# A minibinder against a DNA repair methyltransferase

A tyrosine, with its broad ring and polar tip, stands on a helix beside a small sheet in the methylated-DNA--protein-cysteine methyltransferase from Alphaproteobacteria. This protein is the target of a 66-residue minibinder. Every structure and outcome here is a model's prediction, untested by experiment.

Target sequence: MNVCITWFSLPSPVGVLTVYAINNALSALEWGRAPKCKKKPAKVLSGAYEQLEAYFTHKRRHFDLNLAPAGTQFQISVWKAIDKVPYGETRTYGYIAKKLKSSARAVGTACAYNPLPIIIPCHRILGSGGQMTGYSGGAGVETKAQLLHLEGVNLV

Starting binder: MIFRREKGGYRFIAFPAPIKENPDNRFYLFLLFFKDDEVKLYKPEPVPKEKLKEVVKELFEKFAKE

Co-folded model of the target and the binder:
Amino acid sequence: MNVCITWFSLPSPVGVLTVYAINNALSALEWGRAPKCKKKPAKVLSGAYEQLEAYFTHKRRHFDLNLAPAGTQFQISVWKAIDKVPYGETRTYGYIAKKLKSSARAVGTACAYNPLPIIIPCHRILGSGGQMTGYSGGAGVETKAQLLHLEGVNLV
Amino acid sequence: MIFRREKGGYRFIAFPAPIKENPDNRFYLFLLFFKDDEVKLYKPEPVPKEKLKEVVKELFEKFAKE
């Protein structure tokens, strides 16, 4: 398989983010600065940079980017369902599980494996009763709370 | 699925990527090893989903000793 991986790093209110693209589709977002990519960045990365900056400055509420997160068929179905949760709203793991005829536990595991946090908004998924039960990005639950606060959600 | 580890000024990120013809549910595993301004990309043989965590742990420990 011929693959080309490029990336860029971007400062943000939730820390420095690095976004990776494989063959002009976003495949991963992680916390931390990466050394400057020596290859010419994929065009999708310019879009990701612009849209992430707009998101963090309250100018954009929805991402329109070519995504290629790798996962099982179930994980992909969870991430697609999460992507439908609007900016500034939350849903429970059980709500997502019901839509997919699955369990909240299975959905939570798939959320933890989300390779494109923020862009696929798993921070908008809470436990029953509005509990913040975990977050695999940045400073964990603290970062999840920051993202929700940025979106106008203060019920953590 | 993203696997991350950081120790002693080293940072690792590993993430799977799909294989076009994948009857055995295997994934390419891209492992990026960062030290200062150096970057090394390591792409091992495709790995079954259930072994991803174990393989990443083994590779991280191997590179962390170098």

The starting design has no reliably predicted position on the target. Each substitution is made in the binder and judged against the best design so far.

## Across the binder's strands and loops

Problem: Arg11, in strand 2, has no contacts that can yet be trusted. What does R11A do?

Solution: The design ranks worse and is dropped. Its placement is still uncertain, so contacts cannot explain the loss.

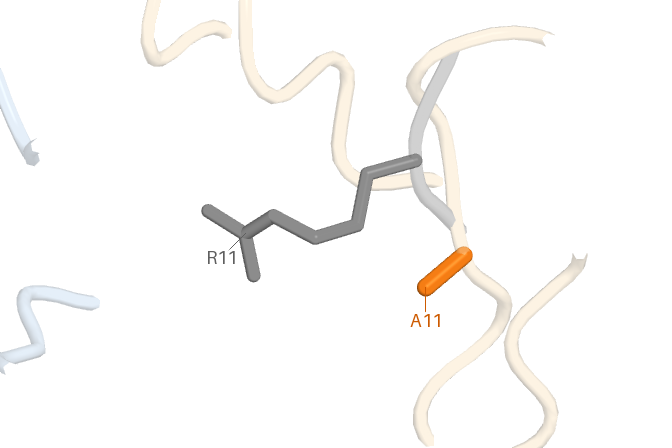
R11A, with no target residue near enough to draw; close-ups show the old side chain in gray, the new one in orange and target residues in blue. In every panel, a dashed line is a polar contact in that particular model; the description keeps to bonds found in a majority of the models.

Problem: Y28L replaces a strand 3 ring that has no established partner. How does leucine compare?

Solution: Predicted binding is about the same, and Tyr28 stays. Neither version docks convincingly.

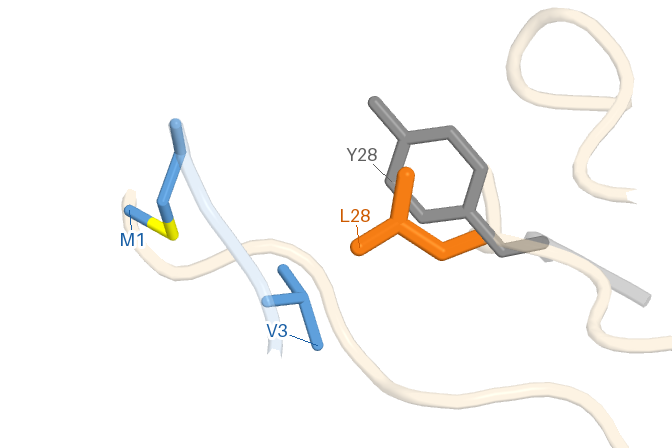
Y28L with target Met1 and Val3.

Problem: The binder's Met1 likewise has no defined contacts. What follows from M1L?

Solution: Predicted binding is weaker, so methionine remains. The complex is too uncertain to show why.

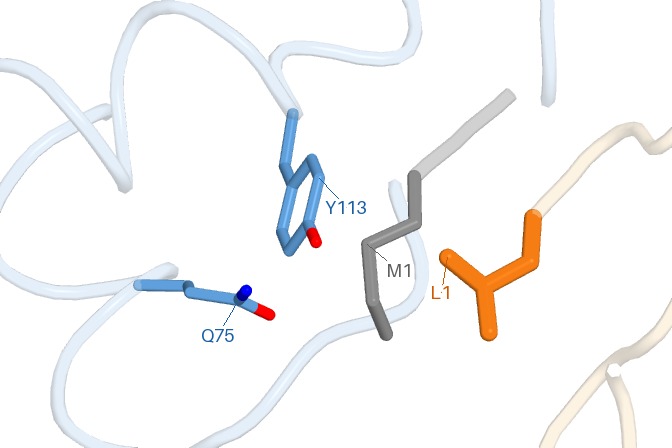
M1L with target Gln75 and Tyr113.

Problem: Loop residue Lys43 has no known partner. What happens when K43I makes it hydrophobic?

Solution: The ranking is essentially unchanged, and the substitution is not kept. Ile43 does settle against target Met1 and Val3, but a new contact need not bring an advantage.

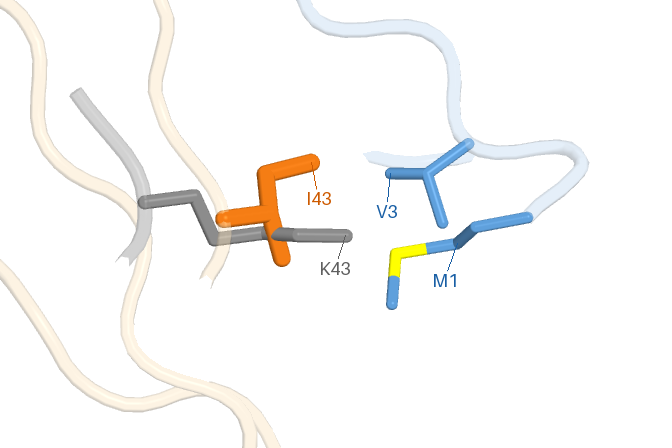
K43I with target Met1 and Val3.

Problem: R4G removes a strand 1 side chain whose contacts are so far undefined. What is the effect?

Solution: It is predicted to diminish binding and is discarded. The docking stays unresolved, though glycine both removes a charge and tends to loosen strands.

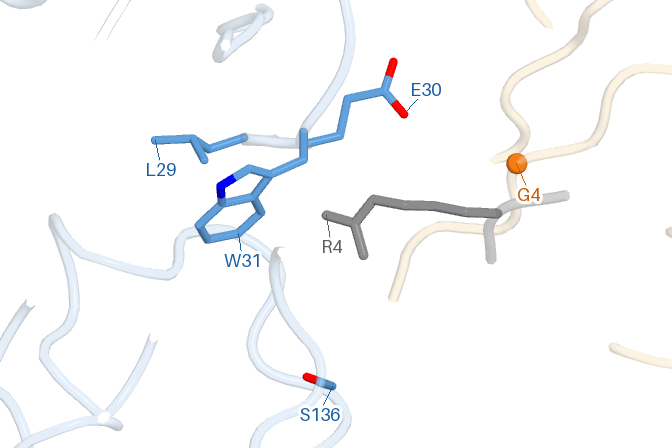
R4G with target Leu29, Glu30, Trp31 and Ser136.

## Strand 2 and the N-terminus

Problem: Pro16 sits in strand 2, with no dependable view of its partners. How does P16L fare?

Solution: It ranks better and becomes the best design so far. The binder now has a credible placement, with Leu16 grazing target Ile22 and Ala70. Such light contact suggests another cause: replacing proline restores a backbone NH and may let the strand take a more suitable shape.

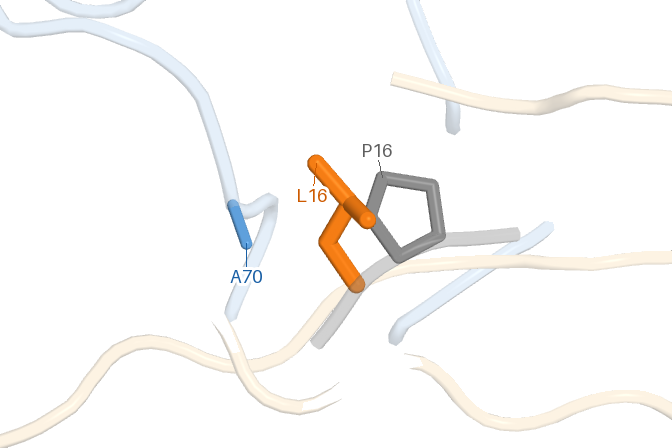
P16L with target Ala70.

Problem: Ile2, in strand 1, now rests against target Ala28 and Pro115. What comes of trimming it with I2A?

Solution: The substitution is expected to reduce affinity and is rejected. The binder loses its defined placement, perhaps because a methyl group cannot cover this nonpolar patch.

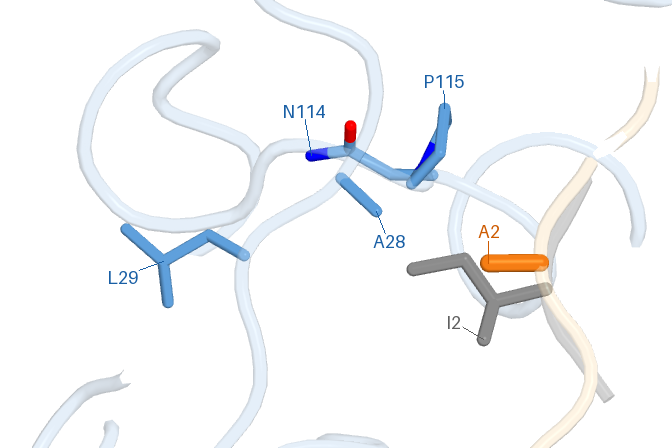
I2A with target Ala28, Leu29, Asn114 and Pro115.

Problem: Binder Met1 now lies against target Tyr113 and forms backbone hydrogen bonds with it and with Ala70. What does M1L do in this setting?

Solution: Predicted binding is far weaker, and Met1 stays. No trustworthy docking remains. Leucine has the same backbone groups, so its branched side chain may fit less well than flexible methionine, consistent with the earlier result.

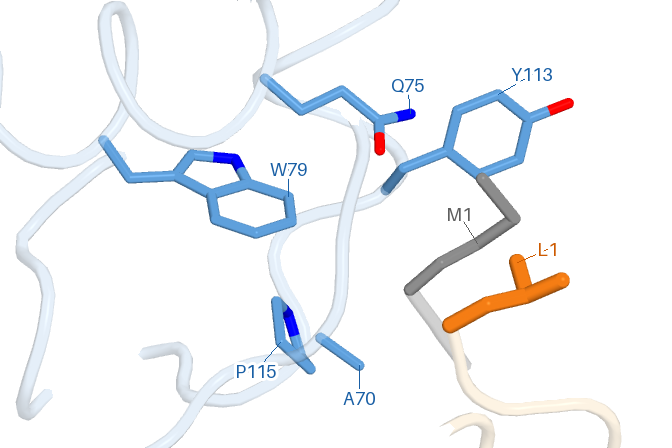
M1L with target Ala70, Gln75, Trp79, Tyr113 and Pro115.

## Facing the target's sheet and Pro115

Problem: Val39, in strand 4, touches target Trp7. How does the longer side chain of V39M fare?

Solution: It is predicted to boost binding greatly and is carried forward. Met39 keeps Trp7 and reaches target Pro35, plausibly bridging the two rings.

Other contacts shift too. Binder Ile2 gains a backbone hydrogen bond to target Tyr113, Phe3 meets that same tyrosine, and Leu16 settles onto Ala70. Binder Ile2, Phe15 and Leu32 lose contact with target Ala28, Ile5 and Trp7, respectively. The gain may partly reflect this reseating.

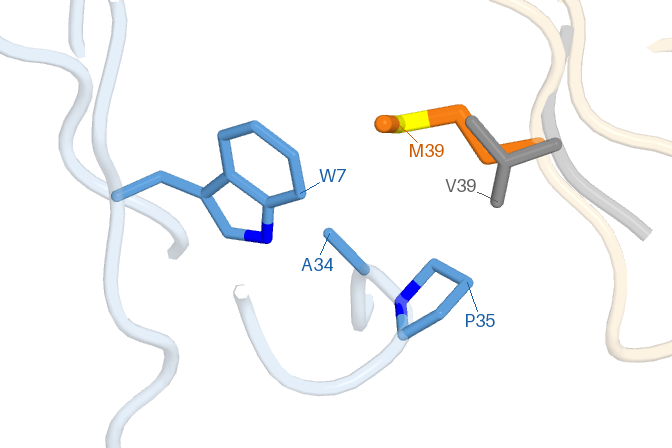
V39M with target Trp7, Ala34 and Pro35.

Problem: Phe15, in strand 2, covers target Tyr20, Ile22, Ser27 and Ala28. What does F15V do?

Solution: The design ranks far worse and is set aside. It no longer docks reliably, probably because valine is too short to span the surface beneath the ring.

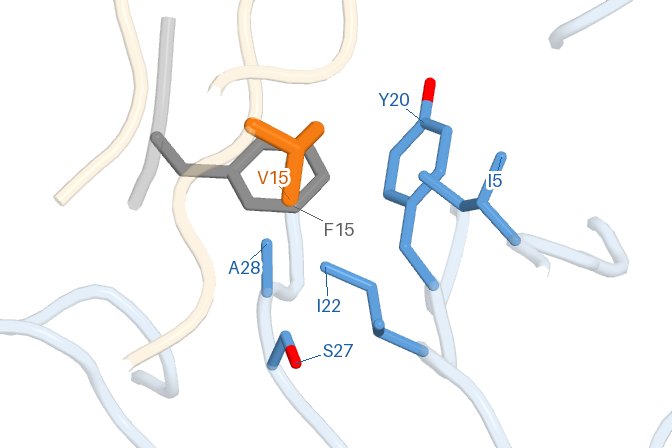
F15V with target Ile5, Tyr20, Ile22, Ser27 and Ala28.

Problem: Ile2 leans on target Pro115 while its backbone bonds to Tyr113. What is the effect of I2F?

Solution: A large drop in affinity is expected, so Ile2 remains. The placement again becomes uncertain. With alanine also unfavorable, this position seems to need a medium-sized side chain, and a ring may crowd the backbone pairing.

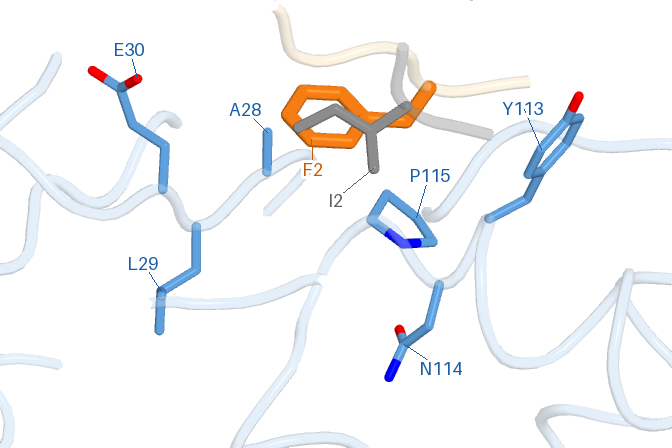
I2F with target Ala28, Leu29, Glu30, Tyr113, Asn114 and Pro115.

## Around the rim, Ile5 and Glu30

Problem: Loop residue Asp24 makes no persistent contact with the target. What happens with D24Y?

Solution: Predicted binding is weaker, and aspartate stays. Tyr24 reaches target Gln73 and Ile76, and binder Tyr28 picks up target Met1. These additions do not explain the decline; aspartate may suit the binder's own loop better.

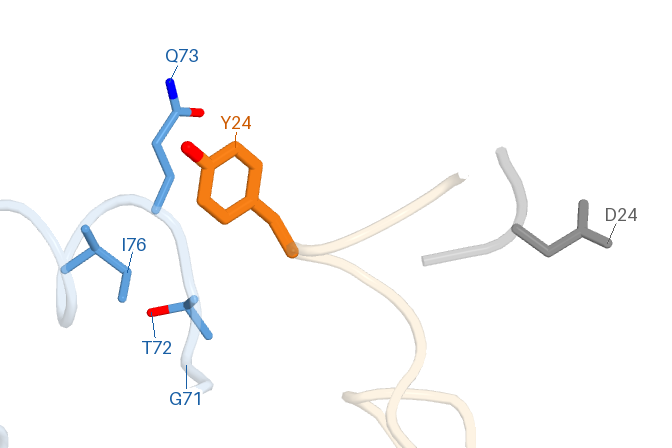
D24Y with target Gly71, Thr72, Gln73 and Ile76.

Problem: Leu41, in strand 4, sits against target Ile5. How does L41F compare?

Solution: It ranks far worse and is not kept. Phe41 still touches Ile5, but binder Ile2 and Phe3 lose their hold on target Tyr113, whose backbone now bonds to binder Met1. Binder Arg11 also loses its hydrogen bond to the backbone of target Trp31. The extra bulk seems to nudge the binder out of register.

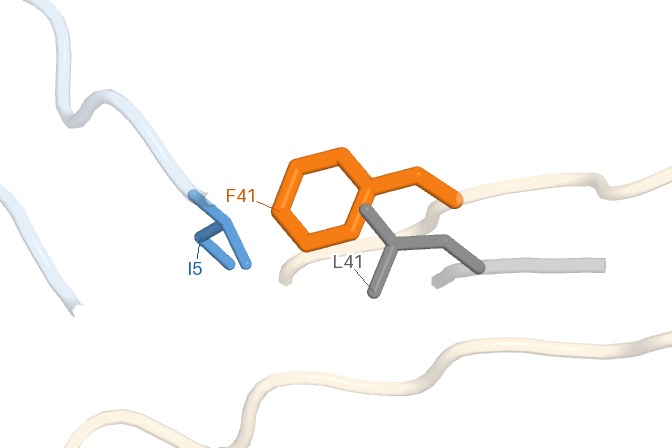
L41F with target Ile5.

Problem: Arg4 lies along target Glu30, forms a salt bridge with it and hydrogen-bonds to Ser136. What follows from R4Q?

Solution: The substitution is predicted to diminish binding sharply and is dropped. No dependable placement survives. Glutamine can hydrogen-bond but, like glycine, lacks arginine's charge and reach, which points to the salt bridge as an anchor.

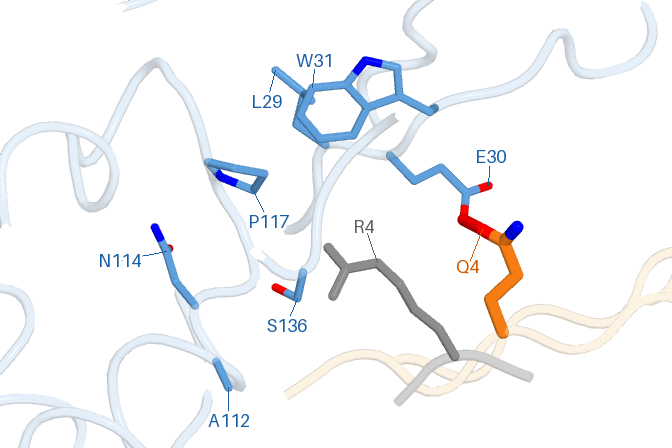
R4Q with target Glu30, Ser136 and neighbors including Trp31 and Asn114.

Problem: Leu41 still rests on target Ile5. What does the smaller side chain of L41V do?

Solution: It is expected to enhance affinity, giving a new best design so far. Val41 only brushes Ile5, and binder Arg11 loses contact with target Gly32. Together with the phenylalanine result, this suggests that less bulk lets the surrounding interface sit more comfortably. Valine also suits strands well.

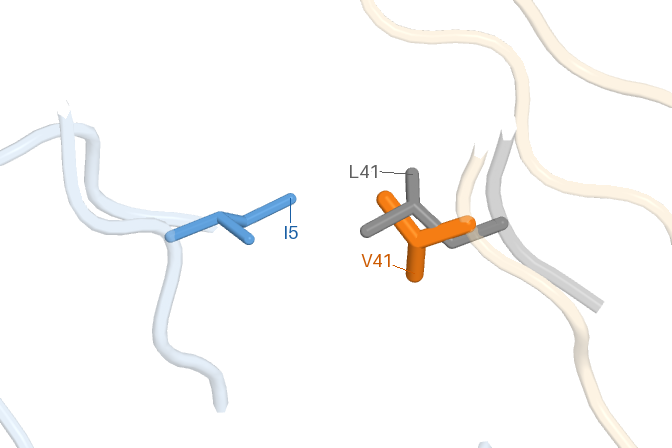
L41V with target Ile5.

Problem: Tyr10, in strand 2, has no lasting target contact. How does Y10K fare?

Solution: The design ranks worse, and tyrosine is retained. Lys10 finds no regular partner either, so contacts offer no explanation; the ring may support the binder's own fold.

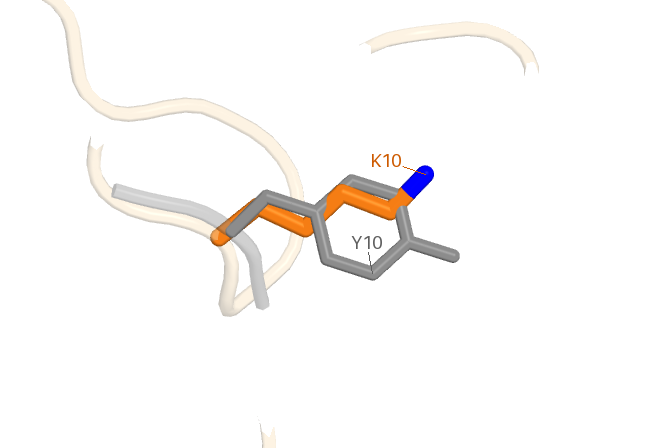
Y10K, with no target residue near enough to draw.

## The whole interface

The best design overall carries P16L, V39M and L41V. It ranks far better than the start, and its interface is predicted with confidence.

Final binder: MIFRREKGGYRFIAFLAPIKENPDNRFYLFLLFFKDDEMKVYKPEPVPKEKLKEVVKELFEKFAKE

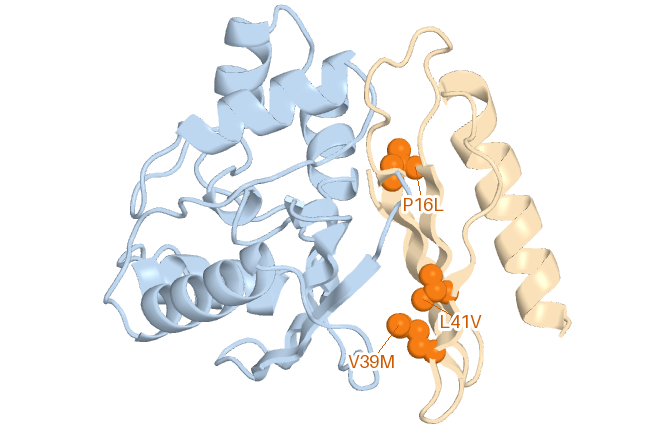
The final complex, with the target in pale blue, the binder in pale orange and the side chains that differ from the start as orange spheres.

The predictions favor a binder whose N-terminus fits closely around target Tyr113. Flexible Met1 and aromatic Phe3 touch that tyrosine, while medium-sized Ile2 bonds to its backbone and contacts Pro115. Binder position 4 favors a long, positive side chain facing target Glu30, and Arg11 supplies a hydrogen bond to the backbone of target Trp31.

Over the target's sheet, the predictions favor a broad hydrophobic face. It includes an aromatic ring at binder position 15 over target Tyr20 and Ile22, supported by binder Ile13, Phe30 and Leu32, whose separate contributions are untested. Leucine is preferred to proline at binder position 16, near target Ala70. Position 39 favors methionine's reach to target Trp7 and Pro35, and position 41 a small side chain beside target Ile5.

The models argue against leucine at binder position 1, alanine or a ring at 2, losing the charge at 4, shrinking 15 or enlarging 41. They also favor keeping Tyr10 and Asp24, although neither holds the target directly. Added hydrophobic contacts at loop positions 24 and 43 bring no predicted gain, so fit appears to matter more than the amount of surface touched.